Client: The target is an adenine-specific DNA-methyltransferase, with this sequence: MNTIFIGGSRHVSRLPIEVKKRLDNVIASHHQVIVGDANGADKAVQKHFLDAHYSNVTVFCSGDAPRNNLGSWTTHHVDVPKGTKGFQFYAAKDREMAREADFGLMIWDGKSPGTVLNVLRLVQEGKISVLFNVPDKLAVNVKTVDQYRDFIQRCDPAFRADLRERATSQEWSLVESDPQASLLDHDVSTGAGADRNIEPQIAPQSAATIETLNAALTSGDAAQIIDALGAIARDRGMSQVARETGLARESLYRSLDAGGNPEFMTVMKVLSSLGVRLEARQRDPSPLAAAV

The starting minibinder is: SDEDEDEDEEEAEEEEKRDKEEERREELGLDETEDDREKRRAQMERLAAEFEEAQRNGDPRELEFLYILNGKDAIEEIAELLRRR

Computed backbone of the complex, before any changes:
């Protein structure tokens, strides 16, 4: 089961038939949907799922209450830093949705910068999305940073300036990256860029998650440790871990999957991206010798 | 969703009325042109190329994306086209 981030422009109140077909396939396949609370595309998407009696929907909002929740679905309230104003206040939910999703479907009026920024947020997480241009009746699958750059280079310069103004420096750094460096993203040896990210985005792991990892570490069994790391990384989002570590997503999947054999440097990068550090303790034969 | 767009309830109501008429026409097939048909064909060709590349790369996430958000029927049609090569 996957989580699909479905969003779009405020000025899209009718979903084209081609968009509805994609939503119906999500329904038929029983995937989890996350959707925003705005008018326009968000509301139209909510209405489509309401009319289909679909319950696997979560409505995200910045702050205390959603602007729209037509199906009375579960809500996810995104904490917004005190003092955040304007478009950055609403962007908080969009950033979290991009982090939680496996894939995206963005429904674009051909004008709004927020919809195109959500594609950037997904690409920055190593995630694939559909950008559906409603006026042109065209769908584009955006998989890579290069594809995103090519897309925005074809856009009007004023539109690109608006995107830059609304994006964070971290988000926009991908657009400015050297195309030659992008071609090297498949080489795990060139992951240094992620290590210089000063933005505090490492979410705390749950106590249960940490206990599970500590149990694997205490076992001394490398296979169990790799399995535990893989489970935690998949819960966080494997594409996000790949971006944070600077590793190719395919390499990360192979390293942390069953039978994987990651280099120790890979393990350390993954732990760092998860907000976890190792501490050496003398091995103890007692079954209750877990660290205090 | 647009993270910072102002809400304008009157403008939203006007857009909703226009969109309902467009939906009705689309469902009835009234506005489809030869250009629209060519666009659909071009999009299917691009999707076929993406599916073939995803198969070559062996990337299970890209294949899963294609099935979910481009549809099982579309992917099966593409698989048939590739067999004719």

Consultant: All structures and outcomes here come from computation, and none from experiment.

Client: What does Glu23Ser + Arg40Ala do to the binder?

Consultant: Predicted affinity holds steady, so the starting design remains the parent, the best so far. In the binder's first helix, Glu23 lies against target Arg14 and forms a salt bridge with target Lys20. Serine keeps the first contact and replaces the bridge with a hydrogen bond, which may be an adequate exchange. Arg40, in the second helix, only grazes target Glu18, so alanine has little to lose.

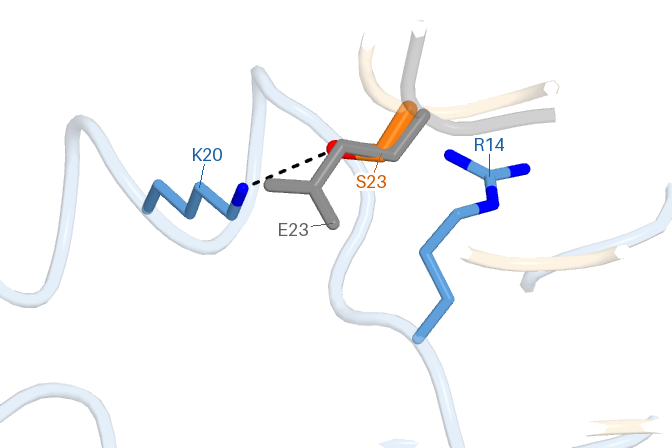
Glu23Ser beside Arg14 and Lys20, with the old side chain in gray, the new one in orange and target residues in blue. Only one of the repeated predictions is pictured each time, with dashes for its possible hydrogen bonds; the text follows the consensus of the predictions, so the two can differ.

Client: How does Glu62Leu fare?

Consultant: The modelled interface improves, and this mutant becomes the parent. Glu62, in the third helix, rests on target Ile128 and pairs with target Lys143. Leucine keeps only the Ile128 contact, but the binder shifts and its Asp59 takes over the salt bridge. A hydrocarbon side chain is plausibly a better neighbor for isoleucine than a carboxylate, especially when another acid can serve the lysine.

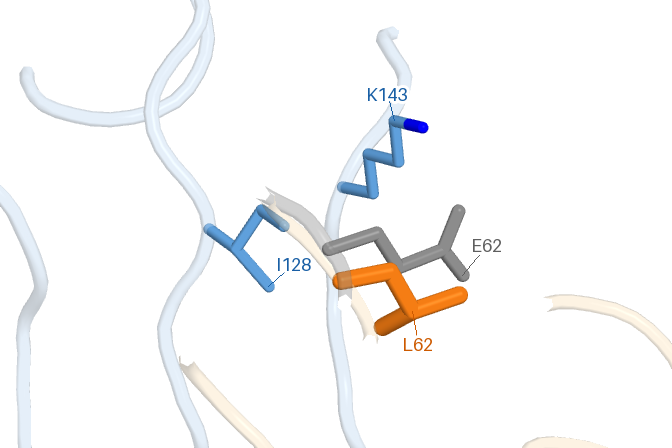
Glu62Leu with target Ile128 and Lys143.

Client: And Glu27Tyr + Ile68Ser?

Consultant: This mutant is more likely to bind, by the model, and both substitutions carry forward. In the parent, Glu27 of the first helix hardly reaches target Ile17. Tyrosine offers a ring and a hydroxyl: it packs against the target's Ile17, Asp24, Arg249, Glu250 and Tyr253, and hydrogen-bonds to Asp24. In the third helix, serine gives up isoleucine's contact with target Asn2, stays against His31 and Phe103, and adds a hydrogen bond to His31. The binder also repositions, and either substitution could account for the gain.

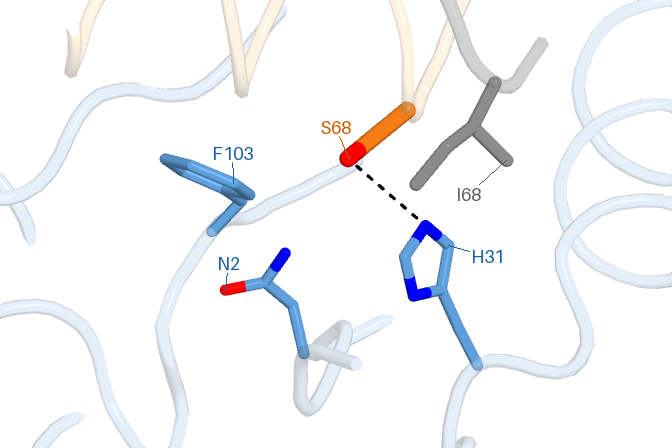
Ile68Ser near target Asn2, His31 and Phe103, with the old binder laid onto the new pose.

Client: What about Ser1Asp + Leu69Phe?

Consultant: The modelled interface is about as good as before, and the parent stays. Neither residue at the binder's N-terminus makes a lasting contact. Leu69, in the third helix, sits on target Leu105 and Val130. The larger phenylalanine also reaches the target's Ile4, Arg22, Val26 and Phe103, and its backbone hydrogen-bonds to Asn25. Losses elsewhere, including binder Tyr27's packing on target Asp24, may offset that.

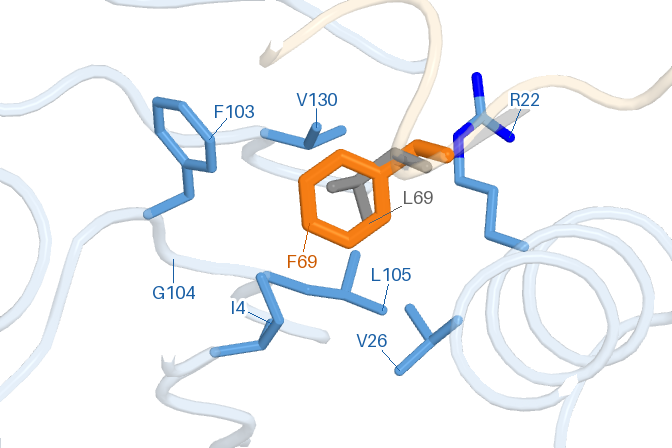
Leu69Phe among target Ile4, Arg22, Val26, Phe103, Leu105 and Val130.

Client: And Leu69Phe alone?

Consultant: Again, predicted affinity hardly moves, so Leu69 stays. The ring covers much the same, largely hydrophobic patch, while binder Ser68 loses target Phe103 and binder Leu28 loses target Arg254. Touching more residues does not necessarily make a better interface.

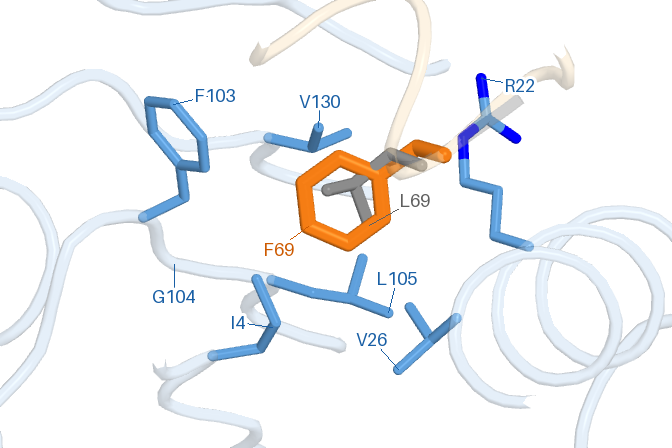
Leu69Phe on its own, with target Ile4, Arg22, Val26, Phe103, Leu105 and Val130.

Client: What happens with Leu28Tyr + Arg46Leu?

Consultant: Predicted affinity falls sharply, and the parent is kept. Leu28, in the first helix, packs against the target's Tyr253, Arg254 and Asp257, whereas tyrosine finds no stable partner. Arg46, in the second helix, only brushes target Leu138 and Ala139, and leucine loses even that. The binder moves, and its Glu23 parts from target Arg249 and Tyr253. Perhaps the bulkier ring does not fit at 28, but the two substitutions cannot be separated here.

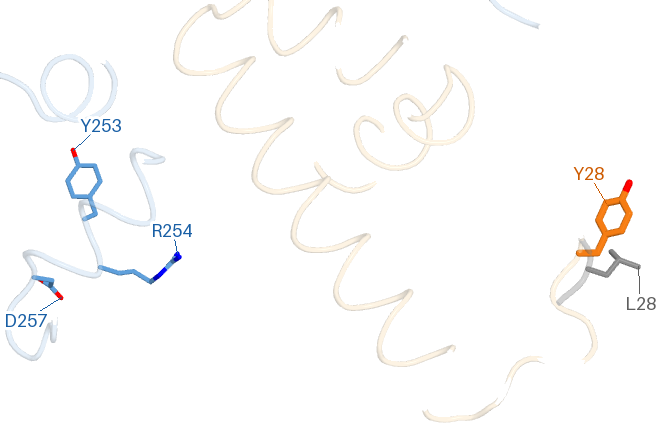
Leu28Tyr with target Tyr253, Arg254 and Asp257.

Client: How about Gln43Asn + Glu50Asp?

Consultant: Predicted affinity rises, making this the new parent. Each substitution shortens a second-helix side chain by one carbon. Gln43 lies against target Leu138 and Ala139 and hydrogen-bonds to the Ala139 backbone. Asparagine keeps all that and adds hydrogen bonds to target Glu18 and the Lys137 backbone. Asp50 retains glutamate's hydrogen bond to target Asn141 and gains a salt bridge with Lys143, which also pairs with binder Glu53 in place of Asp59. Shorter side chains may position the same polar groups better, though the credit belongs to the pair.

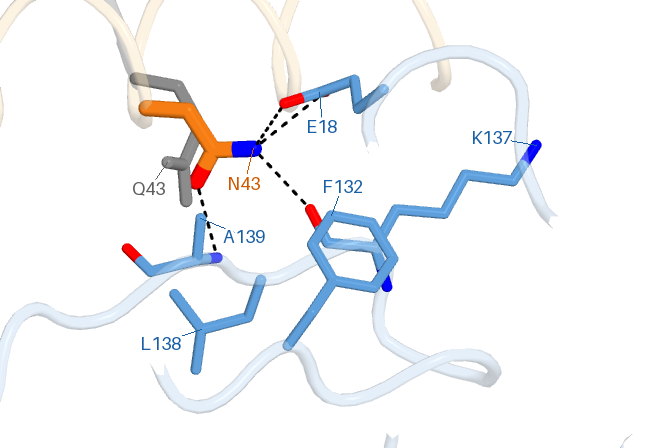
Gln43Asn with target Glu18, Phe132, Lys137, Leu138 and Ala139.

Client: What comes of Glu22Asp + Leu69Ala?

Consultant: By the model, binding is about as likely as before, and the parent stands. Glu22, in the first helix, scarcely meets target Arg14, and aspartate has no consistent contact. Alanine loses leucine's packing on target Leu105 and Val130, although its backbone hydrogen-bonds to target Arg22. Binder Tyr67 also gains a backbone hydrogen bond to target Asn25, which may help compensate. Position 69 appears to tolerate a wide range of sizes.

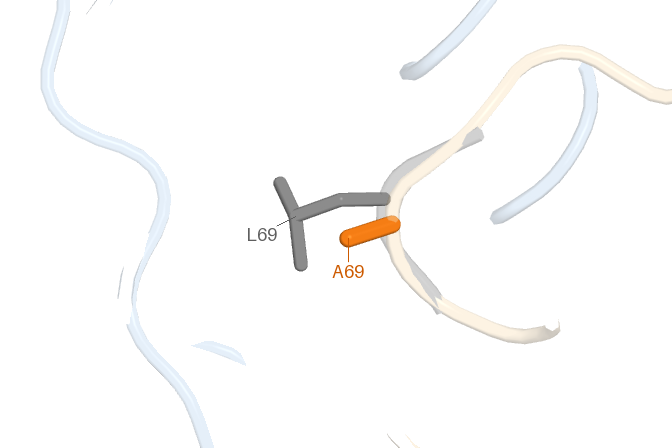
Leu69Ala, with the old binder laid onto the new pose and no target residue close enough to be drawn.

Client: And Arg46Met?

Consultant: There is no real change in predicted affinity, so Arg46 stays. In this parent it hydrogen-bonds to the backbone of target Ala139. Methionine cannot donate that bond and only skims target Leu138 and Ala139. Meanwhile, binder Lys39 picks up the backbone of target Asp136. The arginine's bond seems replaceable.

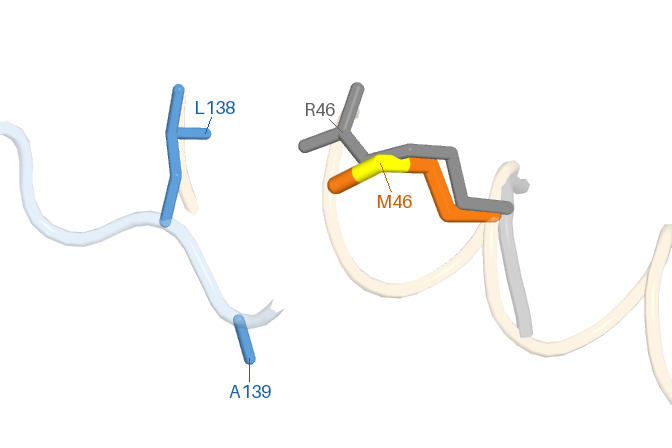
Arg46Met near target Leu138 and Ala139, with the old binder laid onto the new pose.

Client: What does Asn43Phe do?

Consultant: The modelled interface deteriorates badly, and Asn43 is retained. Phenylalanine packs against target Arg22 and Ala139, but it cannot make asparagine's hydrogen bonds to Glu18 or to the backbone of Lys137 and Ala139. This single substitution suggests that the site needs polar partners for its backbone groups, which both glutamine and asparagine supply. The ring's bulk may also count against it.

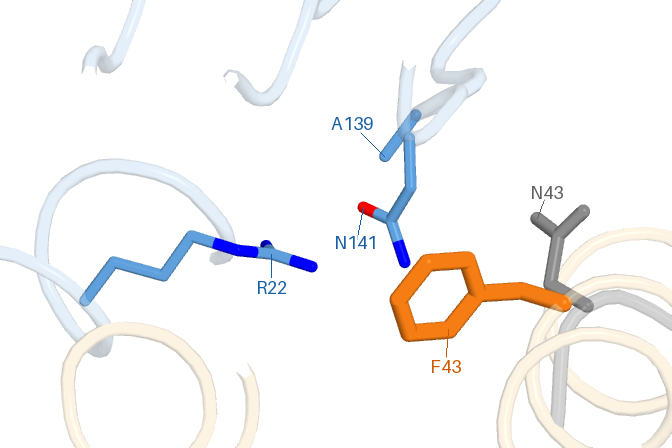
Asn43Phe with target Arg22, Ala139 and Asn141, the old binder laid onto the new pose.

Client: What of Glu26Lys + Ser68Tyr?

Consultant: The model makes this mutant much less likely to bind, so the parent is unchanged. Glu26, in the first helix, packs on target Ile17 and Lys20 and forms a salt bridge with the latter. Lysine reverses the charge and keeps only a faint touch on Ile17. Tyr68 still meets target His31, but loses serine's hydrogen bond and its contact with Phe103. The pose changes too. Charge repulsion at 26, crowding at 68, or both could be responsible.

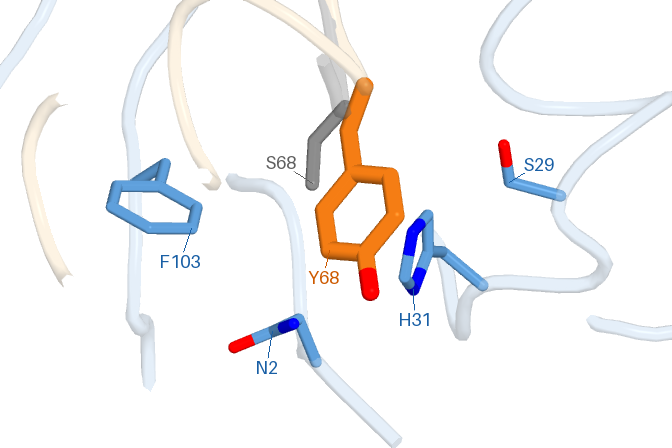
Ser68Tyr with target Asn2, Ser29, His31 and Phe103.

Client: How does Glu11Gln + Tyr27Leu compare?

Consultant: A steep fall in predicted affinity leaves the parent in place. Position 11, in the first helix, makes no steady contact as either residue. Leu27 still packs on target Ile17 but has no hydroxyl for Asp24. The binder shifts, and its Glu26 loses the salt bridge to target Lys20. Losing the tyrosine is the likelier cause, although it is not changed alone.

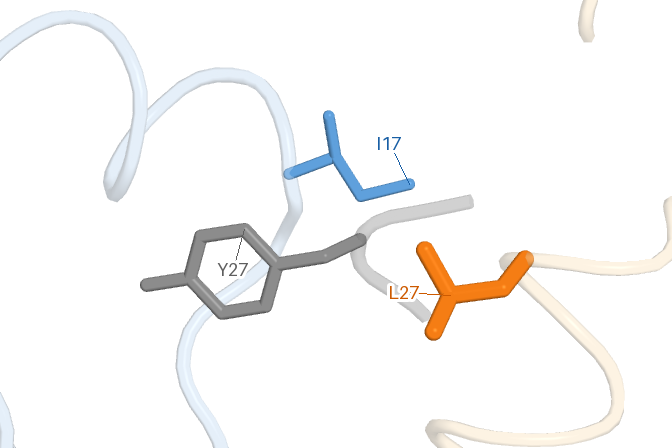
Tyr27Leu beside target Ile17, with the old binder laid onto the new pose.

Client: And Glu26Asp + Ser68Arg?

Consultant: The modelled interface deteriorates, and neither substitution is kept. Asp26 preserves the contact with target Ile17 and the salt bridge with Lys20. Arg68 touches target His31 and makes a backbone hydrogen bond to Asn25, but lacks serine's bond to His31 and its packing on Phe103. As the binder moves, its Leu69 leaves target Leu105 and Val130. With the charge at 26 conserved, suspicion falls mainly on the long side chain at 68.

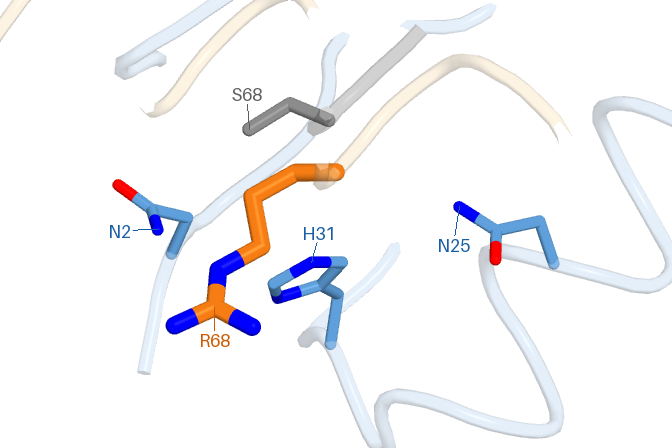
Ser68Arg with target Asn2, Asn25 and His31, the old binder laid onto the new pose.

Client: What is the effect of Glu53Asp + Glu64Leu?

Consultant: Predicted affinity is essentially level, and the parent stays. In the second helix, Asp53 loses glutamate's salt bridge to target Lys143. In the third, Leu64 keeps the packing on target Phe103 but drops the hydrogen bond to Asn2. Binder Arg61 also loses its bridge to target Asp102. The contacts do not explain why these losses cost so little.

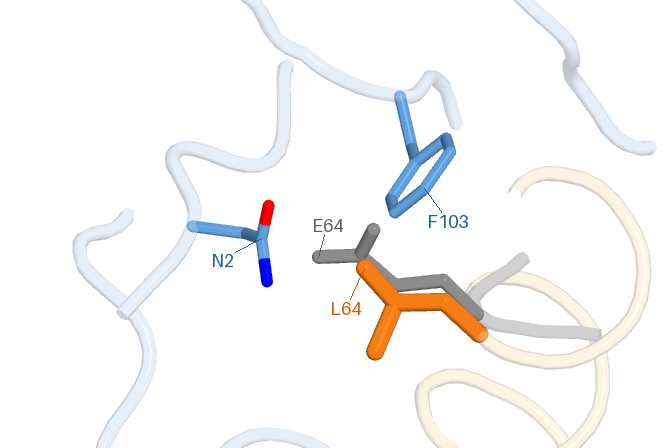
Glu64Leu near target Asn2 and Phe103, with the old binder laid onto the new pose.

Client: Which design is best overall?

Consultant: The one carrying Glu27Tyr + Gln43Asn + Glu50Asp + Glu62Leu + Ile68Ser. It is far more likely to bind than the starting design, by the model, and its interface is predicted with confidence.

Its sequence is: SDEDEDEDEEEAEEEEKRDKEEERREYLGLDETEDDREKRRANMERLAADFEEAQRNGDPRLLEFLYSLNGKDAIEEIAELLRRR

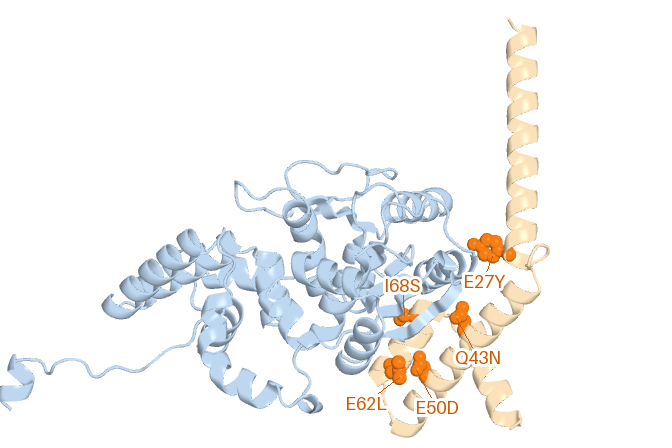
The whole final complex, with the target in pale blue, the binder in pale orange and side chains that differ from the start as orange spheres.

Client: So what does this target want from a binder?

Consultant: The predictions favor contributions from all three helices. In the first, they favor a tyrosine at 27, packing on target Ile17 and hydrogen-bonding to Asp24, beside an acid at 26 for target Lys20. In the second, they favor a small amide at 43 for target Glu18 and the backbone of Lys137 and Ala139, with a short acid at 50 for Asn141 and Lys143. In the third, they favor leucine at 62 against target Ile128 and a small hydrogen-bonding residue at 68 for His31. Between those two, binder Phe65 spans the target's Phe103, Ile128 and Val130, though no mutant tests it.

Binder positions 53, 64 and 69 look tolerant, and 46 accepts methionine. The clearest thing to avoid is an aromatic ring in place of the amide at 43. On the weaker evidence of paired substitutions, the predictions also disfavor a positive charge at 26, leucine at 27, and tyrosine at 28, as well as tyrosine or arginine at 68.